The starting design is a nanobody that sits against the strands and neighboring loops of a MoaD/ThiS family protein from a Candidatus Bathyarchaeota archaeon.

Target: MIKMDTKTTVKIELVGVLRKTYGKEAEEIAVKGKTAKIRDIIRKLAENSSQEFKRALIDPELQDPRPNTLILVNGREISVLEGLETPVKNGDKIVLISVSHGG

Starting design: QLQLVESGGGLVQAGGSLRLSCTASGSTGWMGWFRQGPGKEREFVASIDADGTATYYVDSVKGRFTISRDNAKNTLYLQMNSLKSEDTAVYYCAAVTFIRGGFELHWGKGTRVTVSS

Predicted starting complex, target first:
């Protein structure tokens, strides 16, 4: 029996410009800890992505995804939850939707 | 302050159809529909981007619901076909407006949809 790492794995779906710049519409992301937060998921996505995707996801002045991106956790928008501190658990579905102005 | 006014809700038999509308008092970016069923939390249903080209639906409504918008009228629509009792909910219009440094998410007051067997 292999002891599993303490990680949180979530399914990410990307919509709009985020899908285009990321190159696929869905991804599974694992981050450390049993009680990861949306902030951790966004950081992980940004680390592993192109500069074009980073600019689409994260406002460069604020270093914050919320000016550019609507974030849903299991169908609920994070402003009615705990914002970037919203906890996520294994199997949660997170949808990221670009709401910034198009070019 | 942006205002969103939903209409078109009502009582319908299972298998029936309804068309919801949401009129915004001004221009909006992203728009979407959420719903809150009895004893449940408000949950996402469908969304459409500012120019109407990108849509996204929760799996439970794919193939049955169609979101659309008419930007000349500042109006969002949800065509709901093949309705099921589990679609019973208050349906809320949501819209984004842009501000310096981000966006604001606005909500309507909701329109009630009841699907009877």
């Amino acid at each position: 029996m292999i002891k599993m790492d303490t990680k949180t794995t979530v399914k990410i779906e990307l919509v709009g410009v985020l899908r285009k710049t990321y190159g696929k519409e869905a991804e599974e992301i694992a981050v450390k800890g049993k009680t990861a937060k949306i902030r951790d998921i966004i950081r992980k996505l940004a680390e592993n992505s192109s500069q074009e995707f980073k600019r689409a996801l994260i406002d460069p002045e604020l270093q914050d995804p919320r000016p550019n991106t609507l974030i849903l956790v299991n169908g609920r928008e994070i402003s009615v939850l705990e914002g970037l501190e919203t906890p996520v658990k294994n199997g949660d579905k997170i949808v990221l939707i670009s709401v910034s102005h198009g070019g | 302050q942006l205002q969103l006014v939903e209409s078109g809700g009502g009582l319908v038999q299972a298998g029936g159809s309804l068309r919801l509308s949401c009129t915004a008092s001004g221009s909006t970016g992203w728009m979407g529909w959420f719903r809150q069923g009895p004893g449940k939390e408000r949950e996402f249903v469908a969304s459409i981007d500012a120019d109407g080209t990108a849509t996204y639906y929760v799996d439970s409504v794919k193939g049955r619901f169609t979101i659309s918008r008419d930007n000349a009228k500042n109006t969002l629509y949800l065509q709901m076909n093949s309705l099921k009792s589990e679609d019973t909910a208050v349906y809320y219009c949501a819209a984004v407006t842009f501000i310096r440094g981000g966006f604001e998410l606005h909500w309507g007051k909701g329109t009630r949809v009841t699907v009877s067997s």

Numbering is sequential along each chain, with no antibody scheme. Binder W30, V96, F98 and F103 gather around target V99, while binder F34 and F44 cover target L72. Binder Y56 hydrogen-bonds to target E13, and binder E41 forms a salt bridge with target R76.

All structures and binding effects here are computed, not measured, and may be mistaken. Each design mutates the incumbent, the best binder so far.

## Design 1

For W30->V with Y56->K, predicted binding is lower. W30 had rested on target L70, I97 and V99, and Y56 on target E13, V15 and V95. The variant has no reliable pose, but losing both rings plausibly leaves these strands poorly covered.

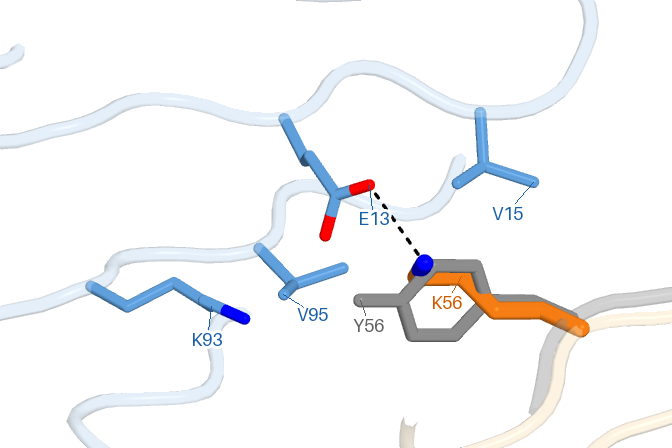
Y56->K, with the old side chain gray, the new one orange, and target E13, V15, K93 and V95 blue. Throughout, dashed lines are the polar contacts of just the one model drawn; only those that persist from model to model count as bonds in the text.

## Design 2

In this binder, W30->M with Y56->G reduces predicted binding. Methionine stays hydrophobic, but glycine can replace neither the tyrosine's packing nor its hydrogen bond to target E13. The pose is uncertain, and neither mutation can be blamed alone.

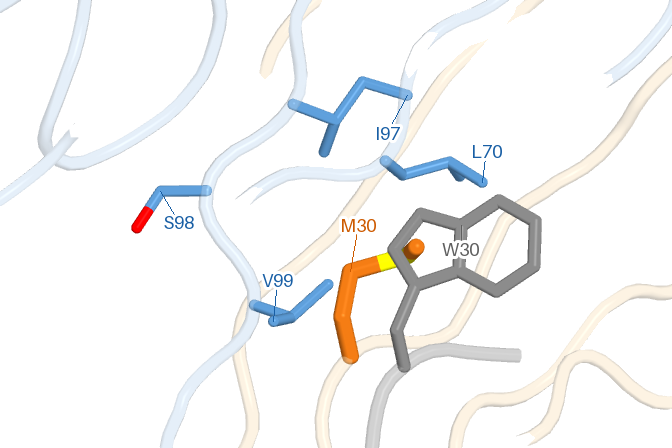
W30->M beside target L70, I97, S98 and V99.

## Design 3

After S47->N and F98->N, the binder is expected to lose affinity. S47 had grazed target I97, while F98 lay against target V99, S100 and H101. No dependable pose emerges, though a small amide probably substitutes poorly for that ring.

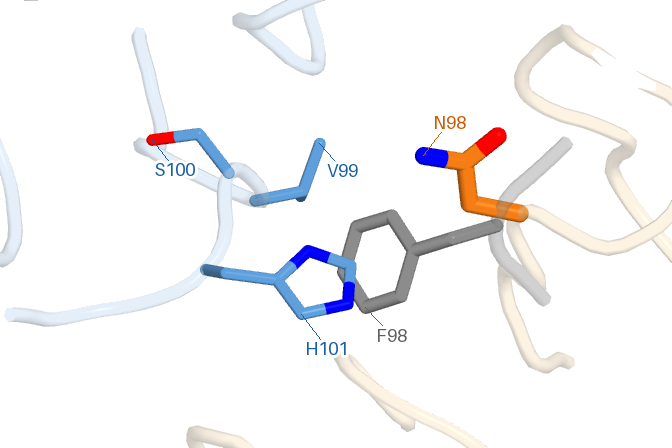
F98->N overlaid on the earlier pose, near target V99, S100 and H101.

## Design 4

The variant carrying Y56->I and V96->W is modelled as binding more weakly than the incumbent. Isoleucine lacks the hydroxyl that reached target E13, and tryptophan may crowd target V99, where valine fitted. There is no firm pose to check either idea.

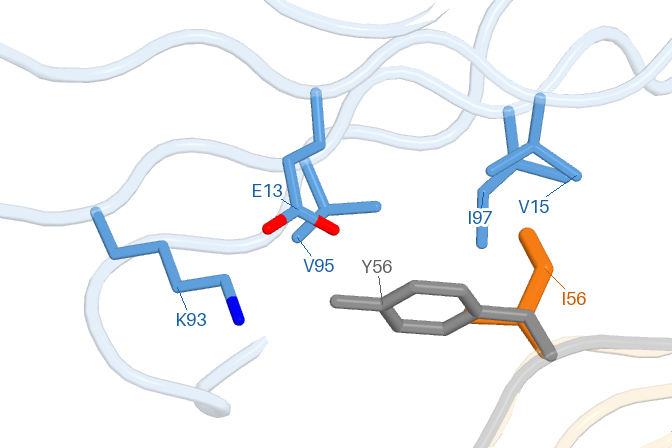
Y56->I overlaid on the earlier pose, near target E13, V15 and V95.

## Design 5

With F98->Y and G102->D, predicted affinity falls sharply. The mutations add a hydroxyl to the ring beside target V99 and a charge where glycine brushed target P67. Burying either could be costly, but the variant cannot be placed with confidence.

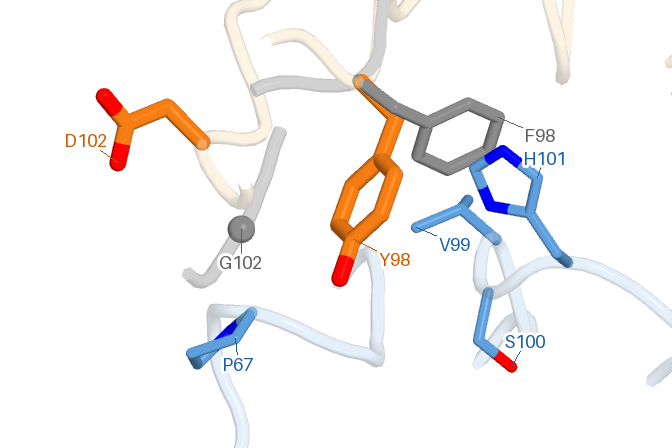
F98->Y and G102->D overlaid on the earlier pose, near target P67, V99, S100 and H101.

## Design 6

Computed binding by the S47->L, F103->Y variant resembles that of the incumbent. Leucine adds packing against target L70 and I97. Tyrosine keeps target R66 and hydrogen-bonds to target E77, but gives up target P67, T69, L70 and V99. Binder W30 and F98 also lose some packing. Gains and losses seem to cancel, and the starting design stays.

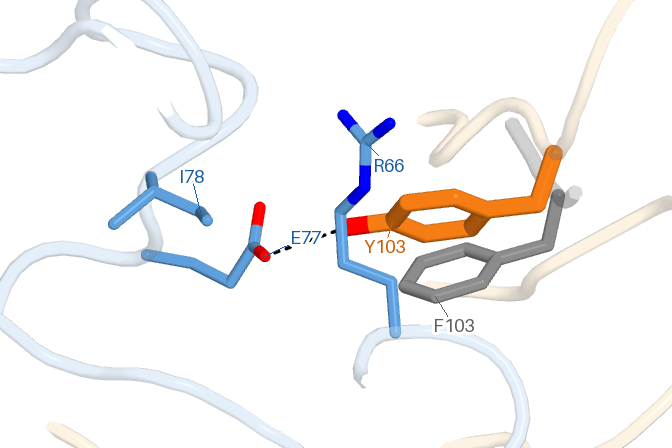
F103->Y near target R66, E77 and I78, with the old binder overlaid on the new pose.

## Design 7

For Y56->I with F98->Y, expected binding is lower. The ring and hydroxyl that met target E13 disappear, and the ring near target V99 becomes more polar. Either could matter, and the pose is unresolved.

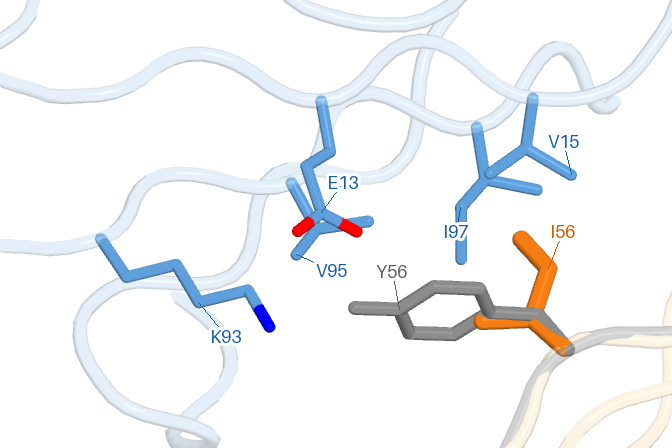
Y56->I overlaid on the earlier pose, beside target E13, V15 and V95.

## Design 8

Here, W30->I with L105->H greatly reduces predicted binding. Both original side chains leaned on target L70. A shorter, branched residue and a polar ring may suit that hydrophobic surface poorly, although no trustworthy pose shows how.

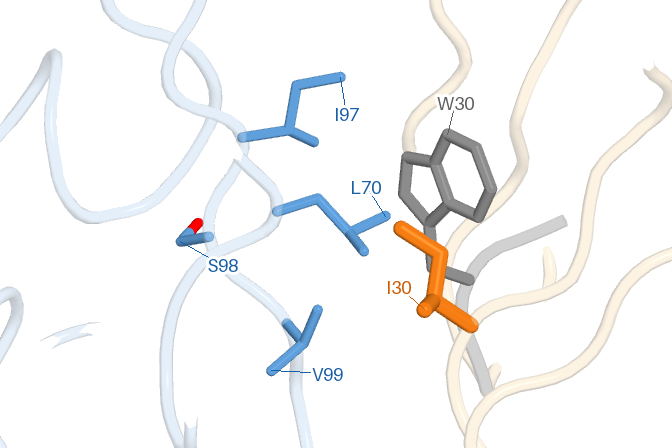
W30->I beside target L70, I97, S98 and V99.

## Design 9

After W30->L and G101->Y, the binder shows a large predicted gain in affinity. Leucine only skims the target L70, I97 and V99 patch that tryptophan covered, and binder L105 loosens from target E77. Tyrosine, however, reaches target E61, whereas glycine scarcely met that loop. This new packing may drive the gain, but the mutations are not tested separately. Both carry forward into the new incumbent.

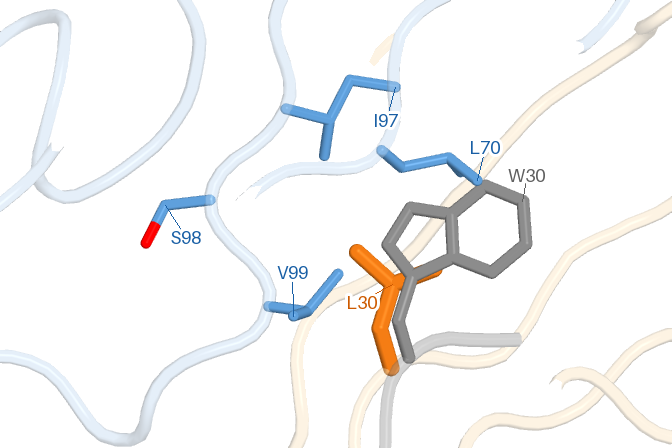
W30->L beside target L70, I97, S98 and V99.

## Design 10

With L30->I and L105->R, computed affinity drops steeply. Both leucines had made only light contact. Isoleucine now meets target V99 and arginine forms a salt bridge with target E77, but binder F103 shifts from target T69 and V99 toward target R66. The new ion pair may not repay that displacement.

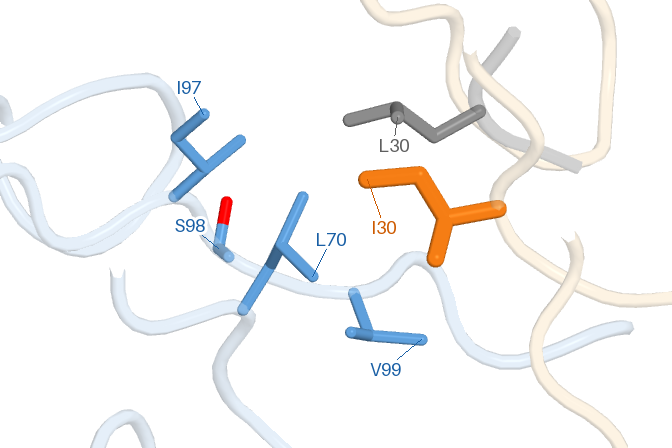
L30->I beside target L70, I97, S98 and V99.

## Design 11

Predicted binding by the A54->D, Y101->K variant far surpasses that of the incumbent. Alanine had no lasting contact, whereas aspartate forms a salt bridge with target R19, on a helix, and hydrogen-bonds to the backbone of target G16. Lysine replaces the tyrosine's packing against target E61 with a salt bridge and lies along target L62. Matching charges at both sites probably helps, and this design becomes the incumbent.

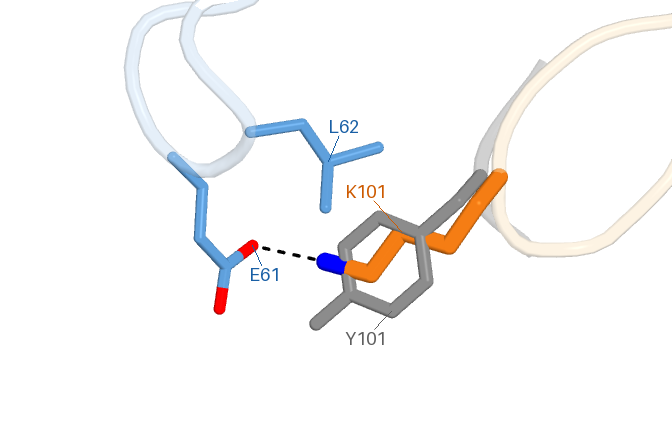
Y101->K beside target E61 and L62.

## Design 12

For L30->I with F103->L, modelled binding is much lower. In the incumbent, L30 now rests on target I97 and V99, and F103 spans target P67, T69, L70 and V99. Each replacement keeps only V99, and binder K101 loses its salt bridge. Hydrophobicity without the matching shape appears insufficient.

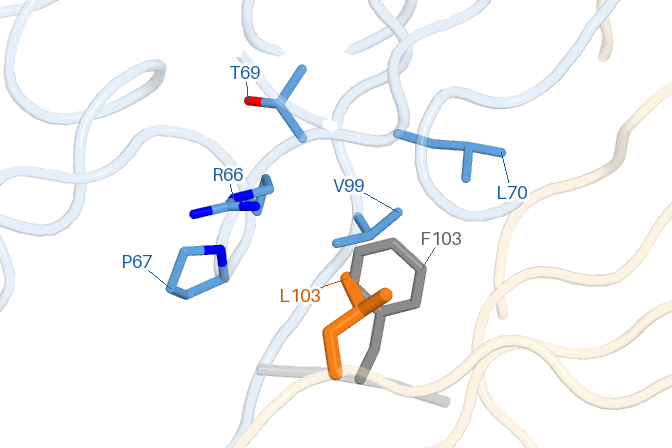
F103->L among target R66, P67, T69, L70 and V99.

## Design 13

In this binder, G102->N with F103->P strongly reduces expected binding. Asparagine finds no stable partner where glycine grazed target P67. Proline retains only P67 from the phenylalanine's footprint. Both mutations also restrict the backbone, which may reshape the binder's loop.

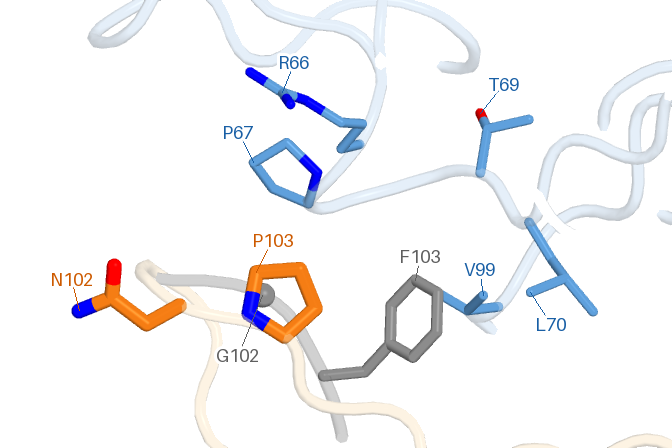
F103->P and G102->N near target P67, T69, L70 and V99.

## Design 14

After Y56->K and F103->I, a large loss of affinity is predicted. The mutations remove the rings that covered target V15 and V95 on one side and target L70 and V99 on the other. Lost packing is a likely cause, though the new pose is too uncertain to read.

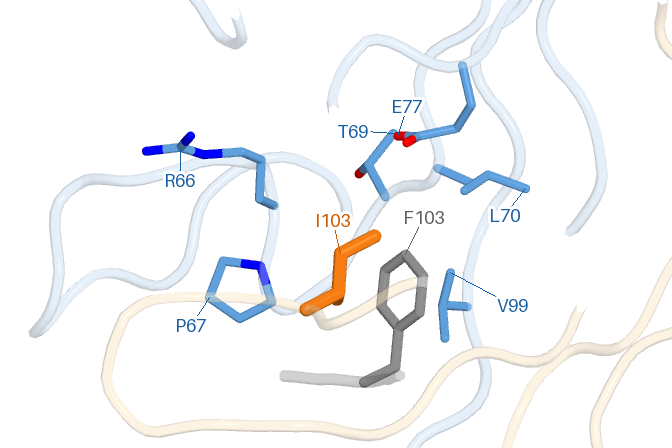
F103->I near target P67, T69, L70 and V99.

## Design 15

The variant carrying S47->R and G102->Y is computed to bind far more weakly than the incumbent. Replacing residues that made only glancing contact, arginine presses on target I97 and tyrosine on target L62. Meanwhile binder L30 loses target I97, and binder D54 loses its hydrogen bond to target G16. The added bulk seems to disturb better interactions.

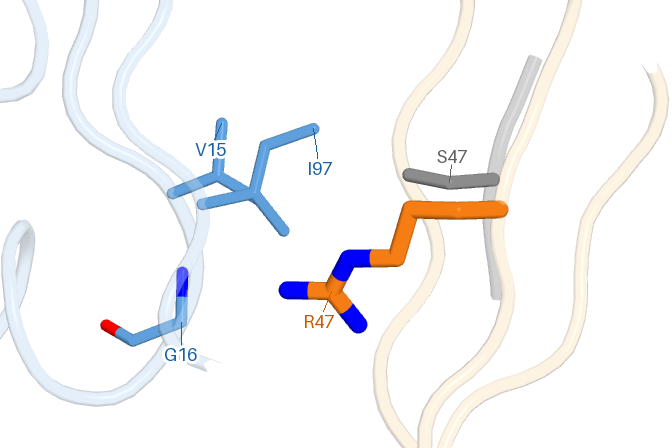
S47->R beside target V15, G16 and I97.

## Design 16

With F103->V and L105->N, predicted affinity falls a long way. Valine merely brushes target R66 and T69, and asparagine loses the leucine's faint touch on target L70. Binder F98 picks up target P67 and N68, but binder K101 loses its salt bridge. Valine is probably too small to fill the ring's place.

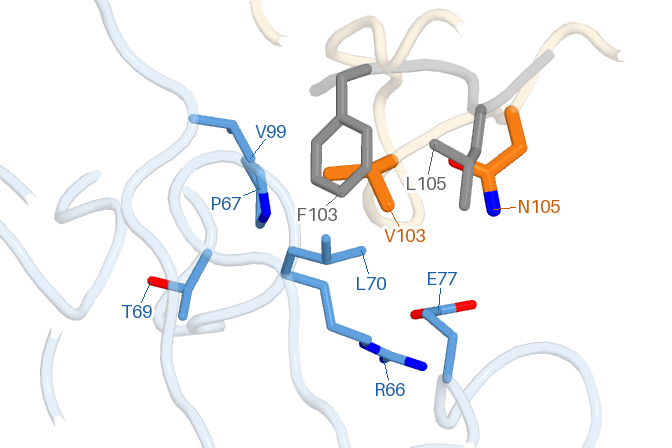
F103->V and L105->N near target R66, T69, L70, E77 and V99.

## Design 17

Modelled binding by the K101->G, F103->Y variant trails that of the incumbent. Glycine gives up the salt bridge to target E61 and the packing against target L62. Tyrosine keeps target L70 and V99 and hydrogen-bonds to the backbone of target T69. Since tyrosine was tolerated in design 6, albeit alongside another mutation, the missing lysine is the likelier cause.

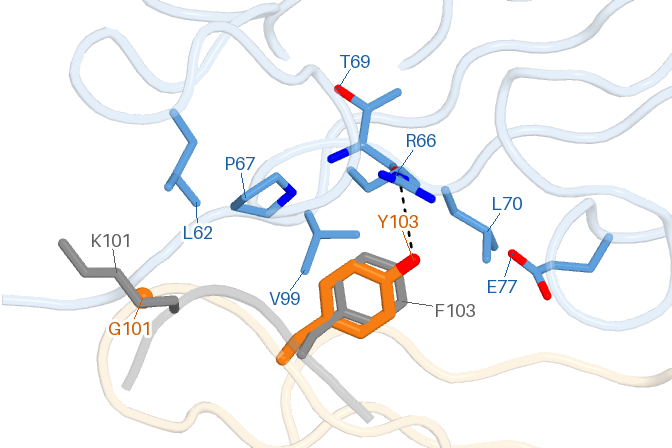
F103->Y and K101->G near target L62, P67, T69, L70 and V99.

## What the predictions favor

Design 11 is the best overall. It differs from the start by W30->L, A54->D and G101->K, has a confidently modelled interface, and is predicted to bind far better.

Final design: QLQLVESGGGLVQAGGSLRLSCTASGSTGLMGWFRQGPGKEREFVASIDADGTDTYYVDSVKGRFTISRDNAKNTLYLQMNSLKSEDTAVYYCAAVTFIRKGFELHWGKGTRVTVSS

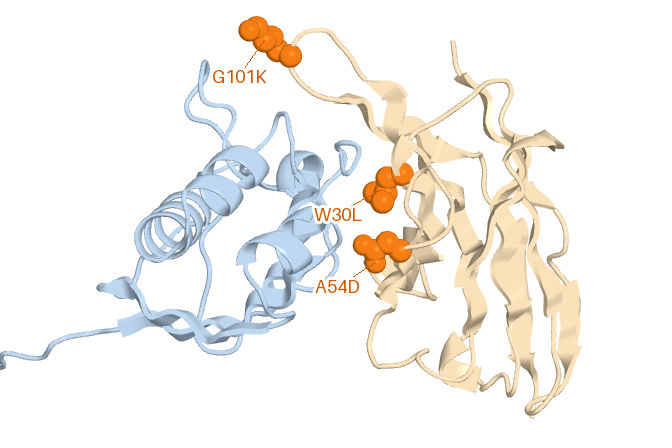
The whole final complex, with the target pale blue, the binder pale orange, and side chains that differ from the start as orange spheres.

The predictions favor a hydrophobic center flanked by matched charges. Binder L30, V96, F98 and F103 surround target V99, and binder F34 and F44 cover target L72, with F44 also making a backbone hydrogen bond to target G75. Binder Y56 supplies a ring for target V15 and V95 and a hydroxyl for target E13. At the edges, the best design offers an acid at position 54 for target R19 and a long basic side chain at 101 for target E61. Binder D59 pairs with target K93, though it lies near the like charge of target E13.

Because the mutations came in pairs, preferences at single positions remain inferences. The predictions favor leucine at binder position 30, aromatic rings at 56, 98 and 103, and glycine at 102. They argue against polar replacements for binder L105, and against added bulk or charge that wins a new contact while displacing the central packing.